Student: The target is the carrier domain of atrochrysone carboxylic acid synthase from Aspergillus terreus: VDSNSTAARALALVAKEAGMEVTDLQDDAIFANLGVDSLMSLVIAEKFREELGVVVAGSLFLEYPTVGDLKSWLLEYY

The starting binder is a nanobody: QVQLVESGGALVQPGGSLRLSCAASGFTLRLSVIRWYRQAPGKEREWVAYIGVSGSSTSYEDSVKGRFTISRDDARNTVYLQMNSLKPEDTAVYYCAKPGPLIGEVIGYSWGQGTQVTVSS

How does it sit on the target?

Tutor: It has no reliable placement. Every structure and every statement about binding here comes from computed predictions, not measurements. Residues are numbered sequentially along each chain, without an antibody scheme, and each round modifies the best design so far, the parent.

Student: What comes of asparagine in place of the binder's Arg35, in CDR1, with phenylalanine in place of Gly104, in CDR3?

Tutor: Neither original residue has contacts that can be assigned. The variant is a poorer predicted binder and is dropped. Its placement is also uncertain, so the structure offers no explanation.

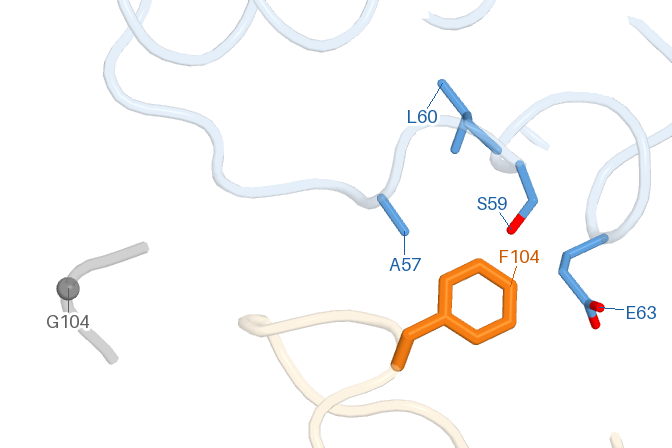
Phenylalanine in place of Gly104, superposed near target Ala57, Ser59, Leu60 and Glu63, with the old residue gray, the new orange and the target blue. The close-ups each come from a single predicted structure, whose polar contacts are dashed; some don't hold up in repeat predictions, and the text doesn't count them.

Student: And aspartate in place of Gly100, with proline in place of Glu105?

Tutor: These CDR3 residues likewise have no dependable partners. The pair is predicted to impair binding. No trustworthy arrangement emerges, and the starting design remains the parent.

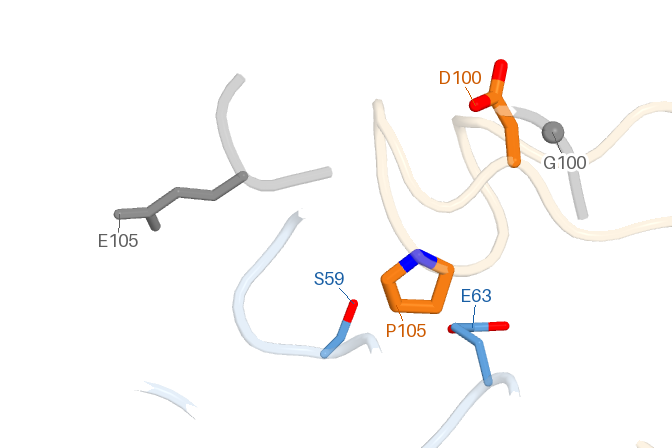
Aspartate in place of Gly100 and proline in place of Glu105, superposed near target Ser59 and Glu63.

Student: What about valine in place of Leu29, in CDR1?

Tutor: Leu29 has no established contacts. The variant is a far better predicted binder and becomes the parent. The nanobody now takes a definite position, yet Val29 makes no consistent contact with the target. The smaller, branched side chain may act indirectly, by shaping the loop.

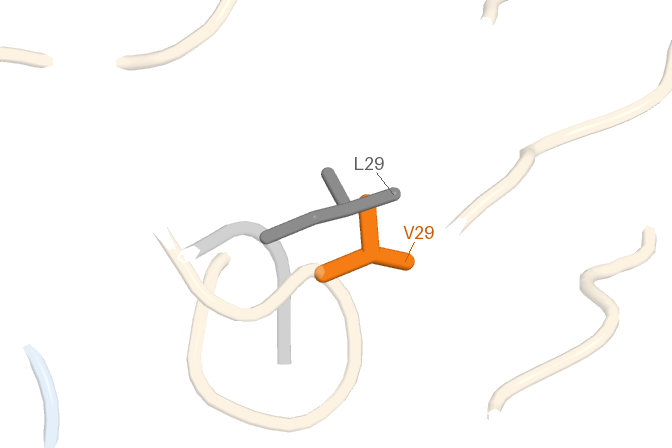
Valine in place of Leu29, with no target residue close enough to draw.

Student: What does glycine in place of Glu105 do?

Tutor: Glu105 rests against target Val55. The modelled interface deteriorates, so glutamate stays. Glycine only grazes target Val55, Val56 and Ala57, and binder Tyr50 loses its packing against target Asp69. Removing the side chain probably costs contact surface and loosens CDR3.

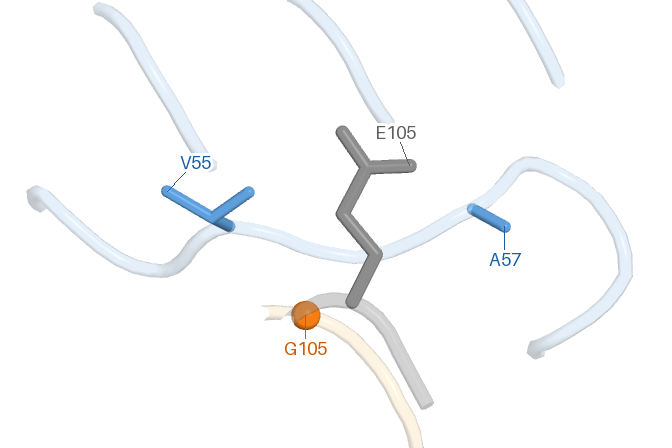
Glycine in place of Glu105, beside target Val55 and Ala57.

Student: And arginine in place of Lys98, in CDR3?

Tutor: Lys98 forms a salt bridge with target Glu76 and a hydrogen bond to target Tyr77. The substitution is predicted to be very harmful, and the binder loses its defined position. The charge is preserved, so arginine's longer reach and broader tip may be what fits badly.

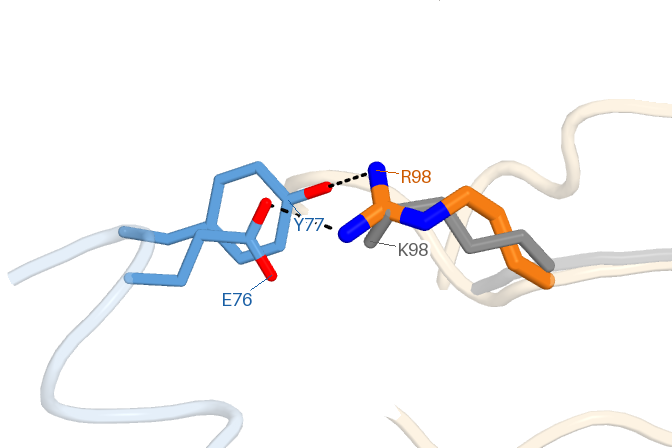
Arginine in place of Lys98, beside target Glu76 and Tyr77.

Student: How does methionine in place of Phe27 fare?

Tutor: Phe27, in CDR1, only brushes target Glu76. By the model, the variant is much less likely to bind. It has no reliable placement, which so faint a contact hardly explains. Perhaps the ring supports the loop from within.

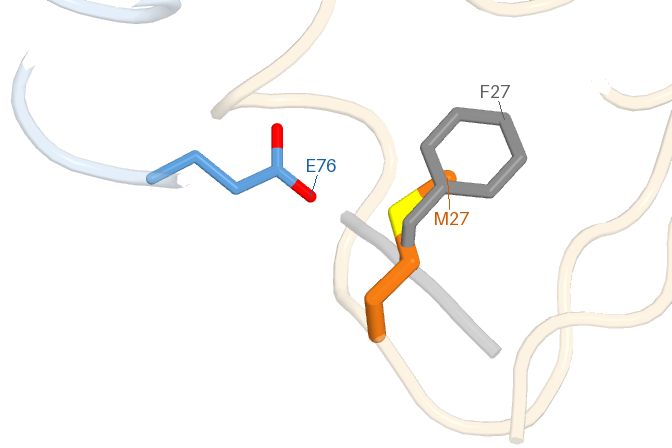
Methionine in place of Phe27, near target Glu76.

Student: And tyrosine in place of Phe27?

Tutor: The parent still has that light touch on target Glu76. Tyrosine is predicted to impair binding severely, again leaving the placement uncertain. Neither a flexible hydrophobic chain nor a ring bearing a hydroxyl serves, suggesting that the loop depends on phenylalanine's particular shape.

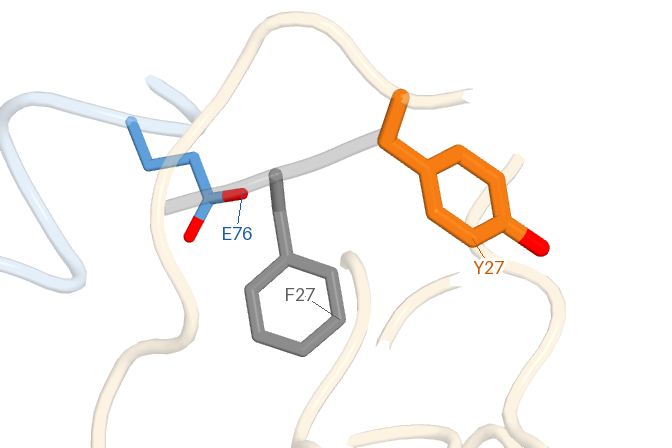
Tyrosine in place of Phe27, overlaid on the parent near target Glu76.

Student: What happens with lysine in place of Val53, in CDR2?

Tutor: Val53 lies against target Gly68 and Asp69, with a backbone hydrogen bond to the latter. This is a much poorer predicted binder, with no settled position. Despite the nearby acid, a long, charged chain probably cannot fit where the proteins approach so closely.

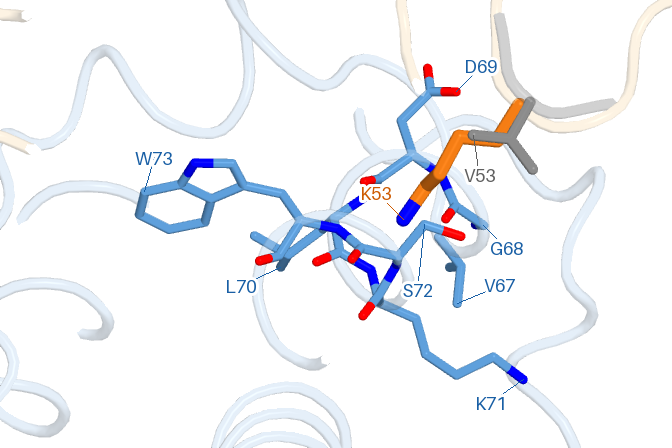
Lysine in place of Val53, overlaid on the parent near target Gly68, Asp69 and Ser72.

Student: What about isoleucine in place of Val53, with aspartate in place of Gly100?

Tutor: Val53 meets target Gly68 and Asp69, while Gly100 makes a backbone hydrogen bond to target Trp73. The modelled interface deteriorates sharply, and its contacts become unreliable. Isoleucine could crowd the target helix, or aspartate could strain CDR3, but their effects cannot be separated.

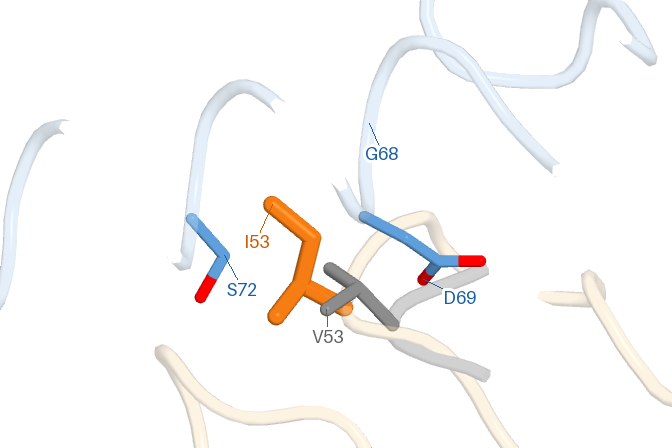
Isoleucine in place of Val53, beside target Gly68, Asp69 and Ser72.

Student: And isoleucine in place of Gly100, with histidine in place of Tyr109?

Tutor: Gly100 has its bond to target Trp73, and Tyr109, also in CDR3, hydrogen-bonds to target Glu63. Together the substitutions are predicted to be very harmful. No clear arrangement survives. Added bulk may distort the loop, or the shorter histidine may not reach the glutamate.

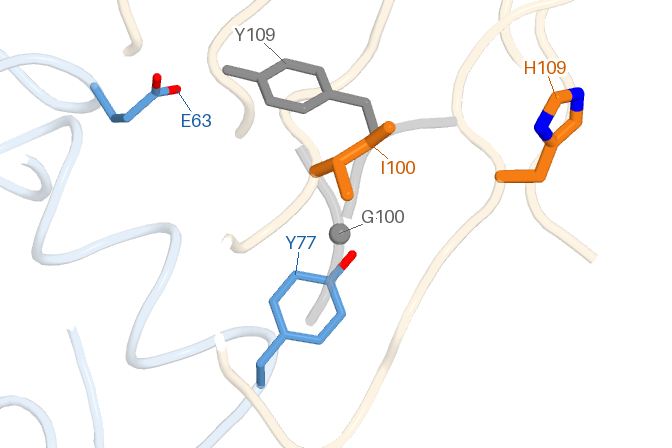
Isoleucine in place of Gly100 and histidine in place of Tyr109, overlaid on the parent near target Glu63 and Tyr77.

Student: What follows from leucine in place of Tyr50, in CDR2?

Tutor: Tyr50 presses against target Pro65 and Asp69 and hydrogen-bonds to that aspartate. The variant is less likely to bind, by the model, and its placement is doubtful. Leucine offers neither a flat ring nor a hydroxyl, so it probably cannot fill both roles.

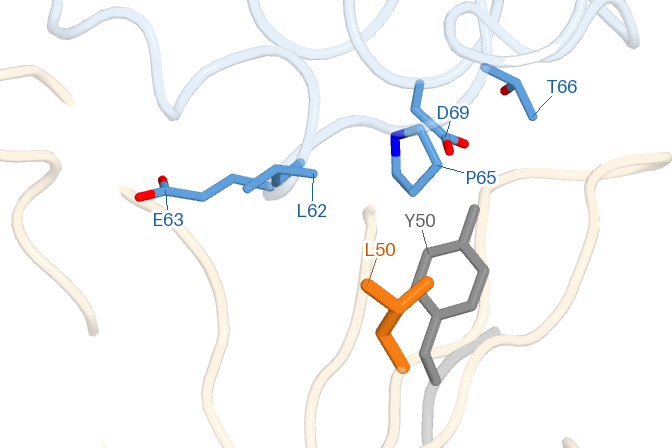
Leucine in place of Tyr50, near target Pro65, Thr66 and Asp69.

Student: And tyrosine in place of Arg35, with phenylalanine in place of Pro101?

Tutor: Arg35 lies along target Glu63, forming a salt bridge and a hydrogen bond to its backbone. Pro101, in CDR3, leans on target Tyr77. The result is a far poorer predicted binder that cannot be placed reliably. Losing either the charge pairing or proline's rigidity could account for it.

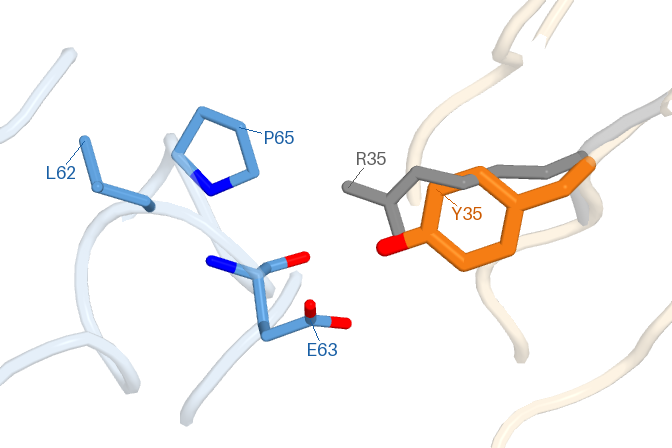
Tyrosine in place of Arg35, overlaid on the parent near target Leu62, Glu63 and Pro65.

Student: What does arginine in place of Ser54 do?

Tutor: Ser54, in CDR2, touches target Asp28. The substitution is predicted to be harmless, with no clear benefit. Arginine forms a salt bridge with target Asp27, but the cost of ordering a long side chain may offset it. The parent still carries only the Val29 change.

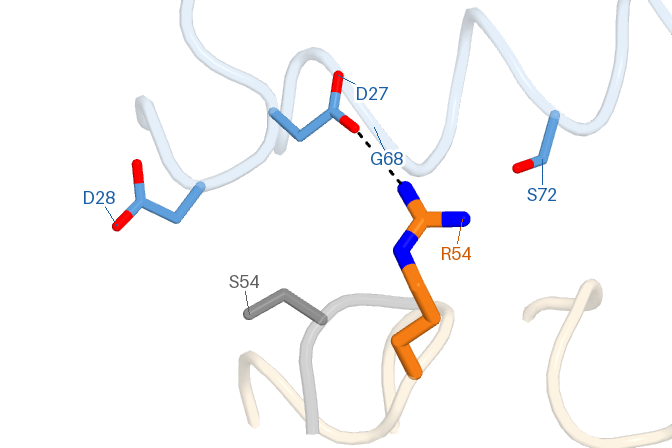
Arginine in place of Ser54, near target Asp27 and Asp28.

Student: How about valine in place of Leu102, in CDR3?

Tutor: Leu102 nestles against target Val56 and Trp73. The modelled interface deteriorates. Valine meets target Val55 and Trp73, and binder Arg35 gains a hydrogen bond to the backbone of target Leu62. However, binder Val33 and Glu105 lose their packing against target Tyr64 and Val55, respectively. The shorter side chain may shift how the loops sit.

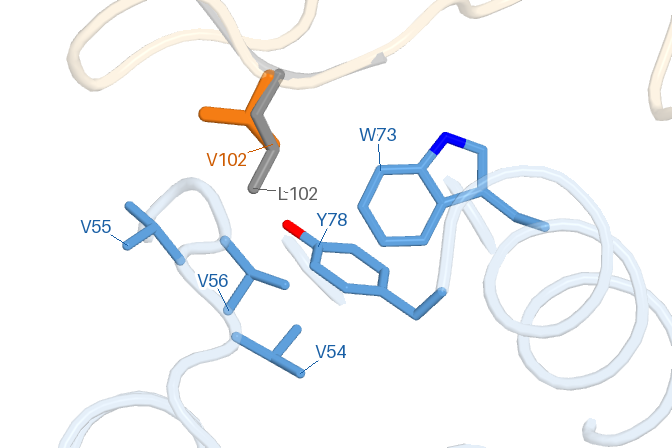
Valine in place of Leu102, near target Val55, Val56 and Trp73.

Student: And tyrosine in place of Gly108?

Tutor: This CDR3 glycine has no persistent target contact. The substitution is predicted to improve binding and joins the parent. Tyr108 has no lasting partner either, but its neighbor Ile107 trades contact with target Glu63 for Trp73, while binder Pro99 loses a backbone hydrogen bond to target Tyr77. The benefit is probably indirect, through loop shape.

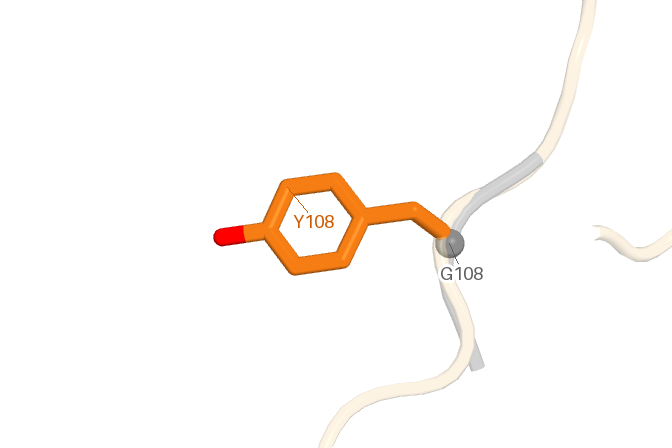
Tyrosine in place of Gly108, with no target residue close enough to draw.

Student: What about tyrosine in place of Ser54, with threonine in place of Leu102?

Tutor: In this parent, Ser54 touches target Asp28, and Leu102 meets target Val55 and Trp73. The pair is predicted to be helpful, and both are carried forward. Tyr54 rests against target Asp27, while Thr102 keeps the Trp73 contact and hydrogen-bonds to target Tyr78. Binder Ile107 regains target Glu63, and binder Glu105 loses target Val55. Threonine's hydroxyl may supply what the similarly sized valine lacks, though neither substitution can be credited alone.

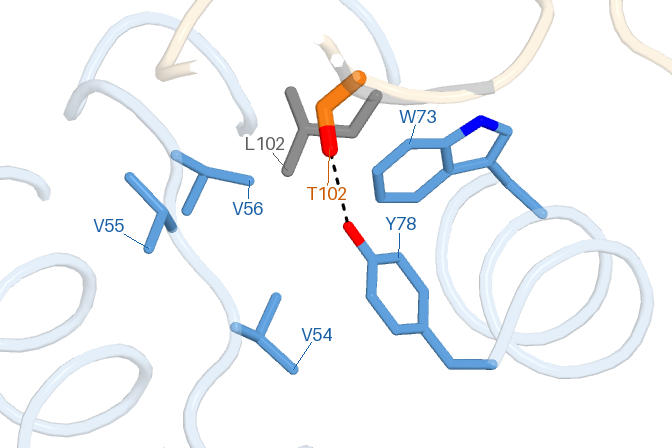
Threonine in place of Leu102, near target Val55, Trp73 and Tyr78.

Student: And asparagine in place of Arg35, with phenylalanine in place of Gly100?

Tutor: Arg35 now bonds to the backbones of target Leu62 and Glu63 besides forming its salt bridge, and Gly100 still bonds to target Trp73. By the model, this variant is far less likely to bind. Its position is unresolved, and it is dropped. Asparagine lacks arginine's reach and charge, and phenylalanine may crowd the loop; either could be responsible.

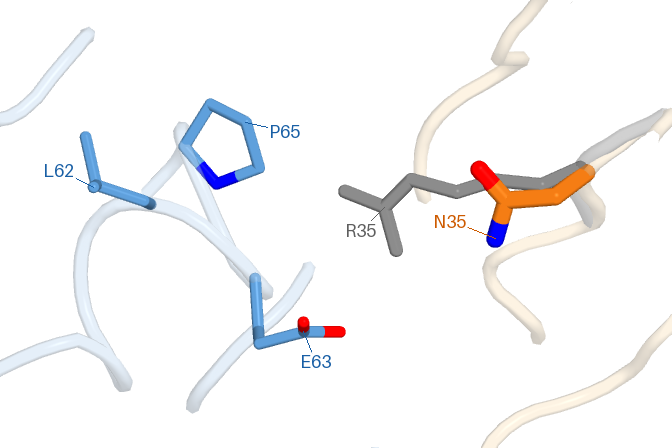
Asparagine in place of Arg35, overlaid on the parent near target Leu62, Glu63 and Pro65.

Student: Which design comes out best overall?

Tutor: The one carrying Val29, Tyr54, Thr102 and Tyr108, a far better predicted binder than the start, with a confidently modelled interface: QVQLVESGGALVQPGGSLRLSCAASGFTVRLSVIRWYRQAPGKEREWVAYIGVYGSSTSYEDSVKGRFTISRDDARNTVYLQMNSLKPEDTAVYYCAKPGPTIGEVIYYSWGQGTQVTVSS

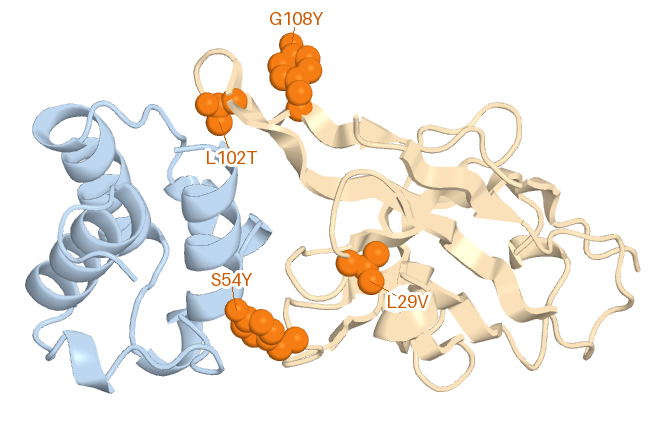
The whole final complex, with the target pale blue, the binder pale orange and side chains that differ from the start as orange spheres.

Student: So what does this target want from a binder?

Tutor: The predictions favor well-fitted partners for its acidic residues. Binder Arg35 and Tyr109 engage target Glu63, binder Lys98 pairs with target Glu76, and binder Tyr50 offers a ring and hydroxyl to target Asp69, with the compact Val33 and Val53 alongside.

They also favor a CDR3 that follows the target's aromatic patch of Tyr64, Trp73, Tyr77 and Tyr78, using Pro99, Gly100, Pro101, a small polar Thr102 and a hydrophobic Ile107. At the edges, binder Glu105 is preferred to glycine, and position 54 accepts larger side chains. Binder Phe27, Val29 and Tyr108 matter despite little or no direct contact.

The predictions argue against replacing Phe27 with methionine or tyrosine, and against arginine at 98, lysine at 53, leucine at 50 or valine at 102. Changes to Arg35 and Gly100 also look risky, although they appear only in paired substitutions. Even a chemically conservative change can carry a large predicted cost here.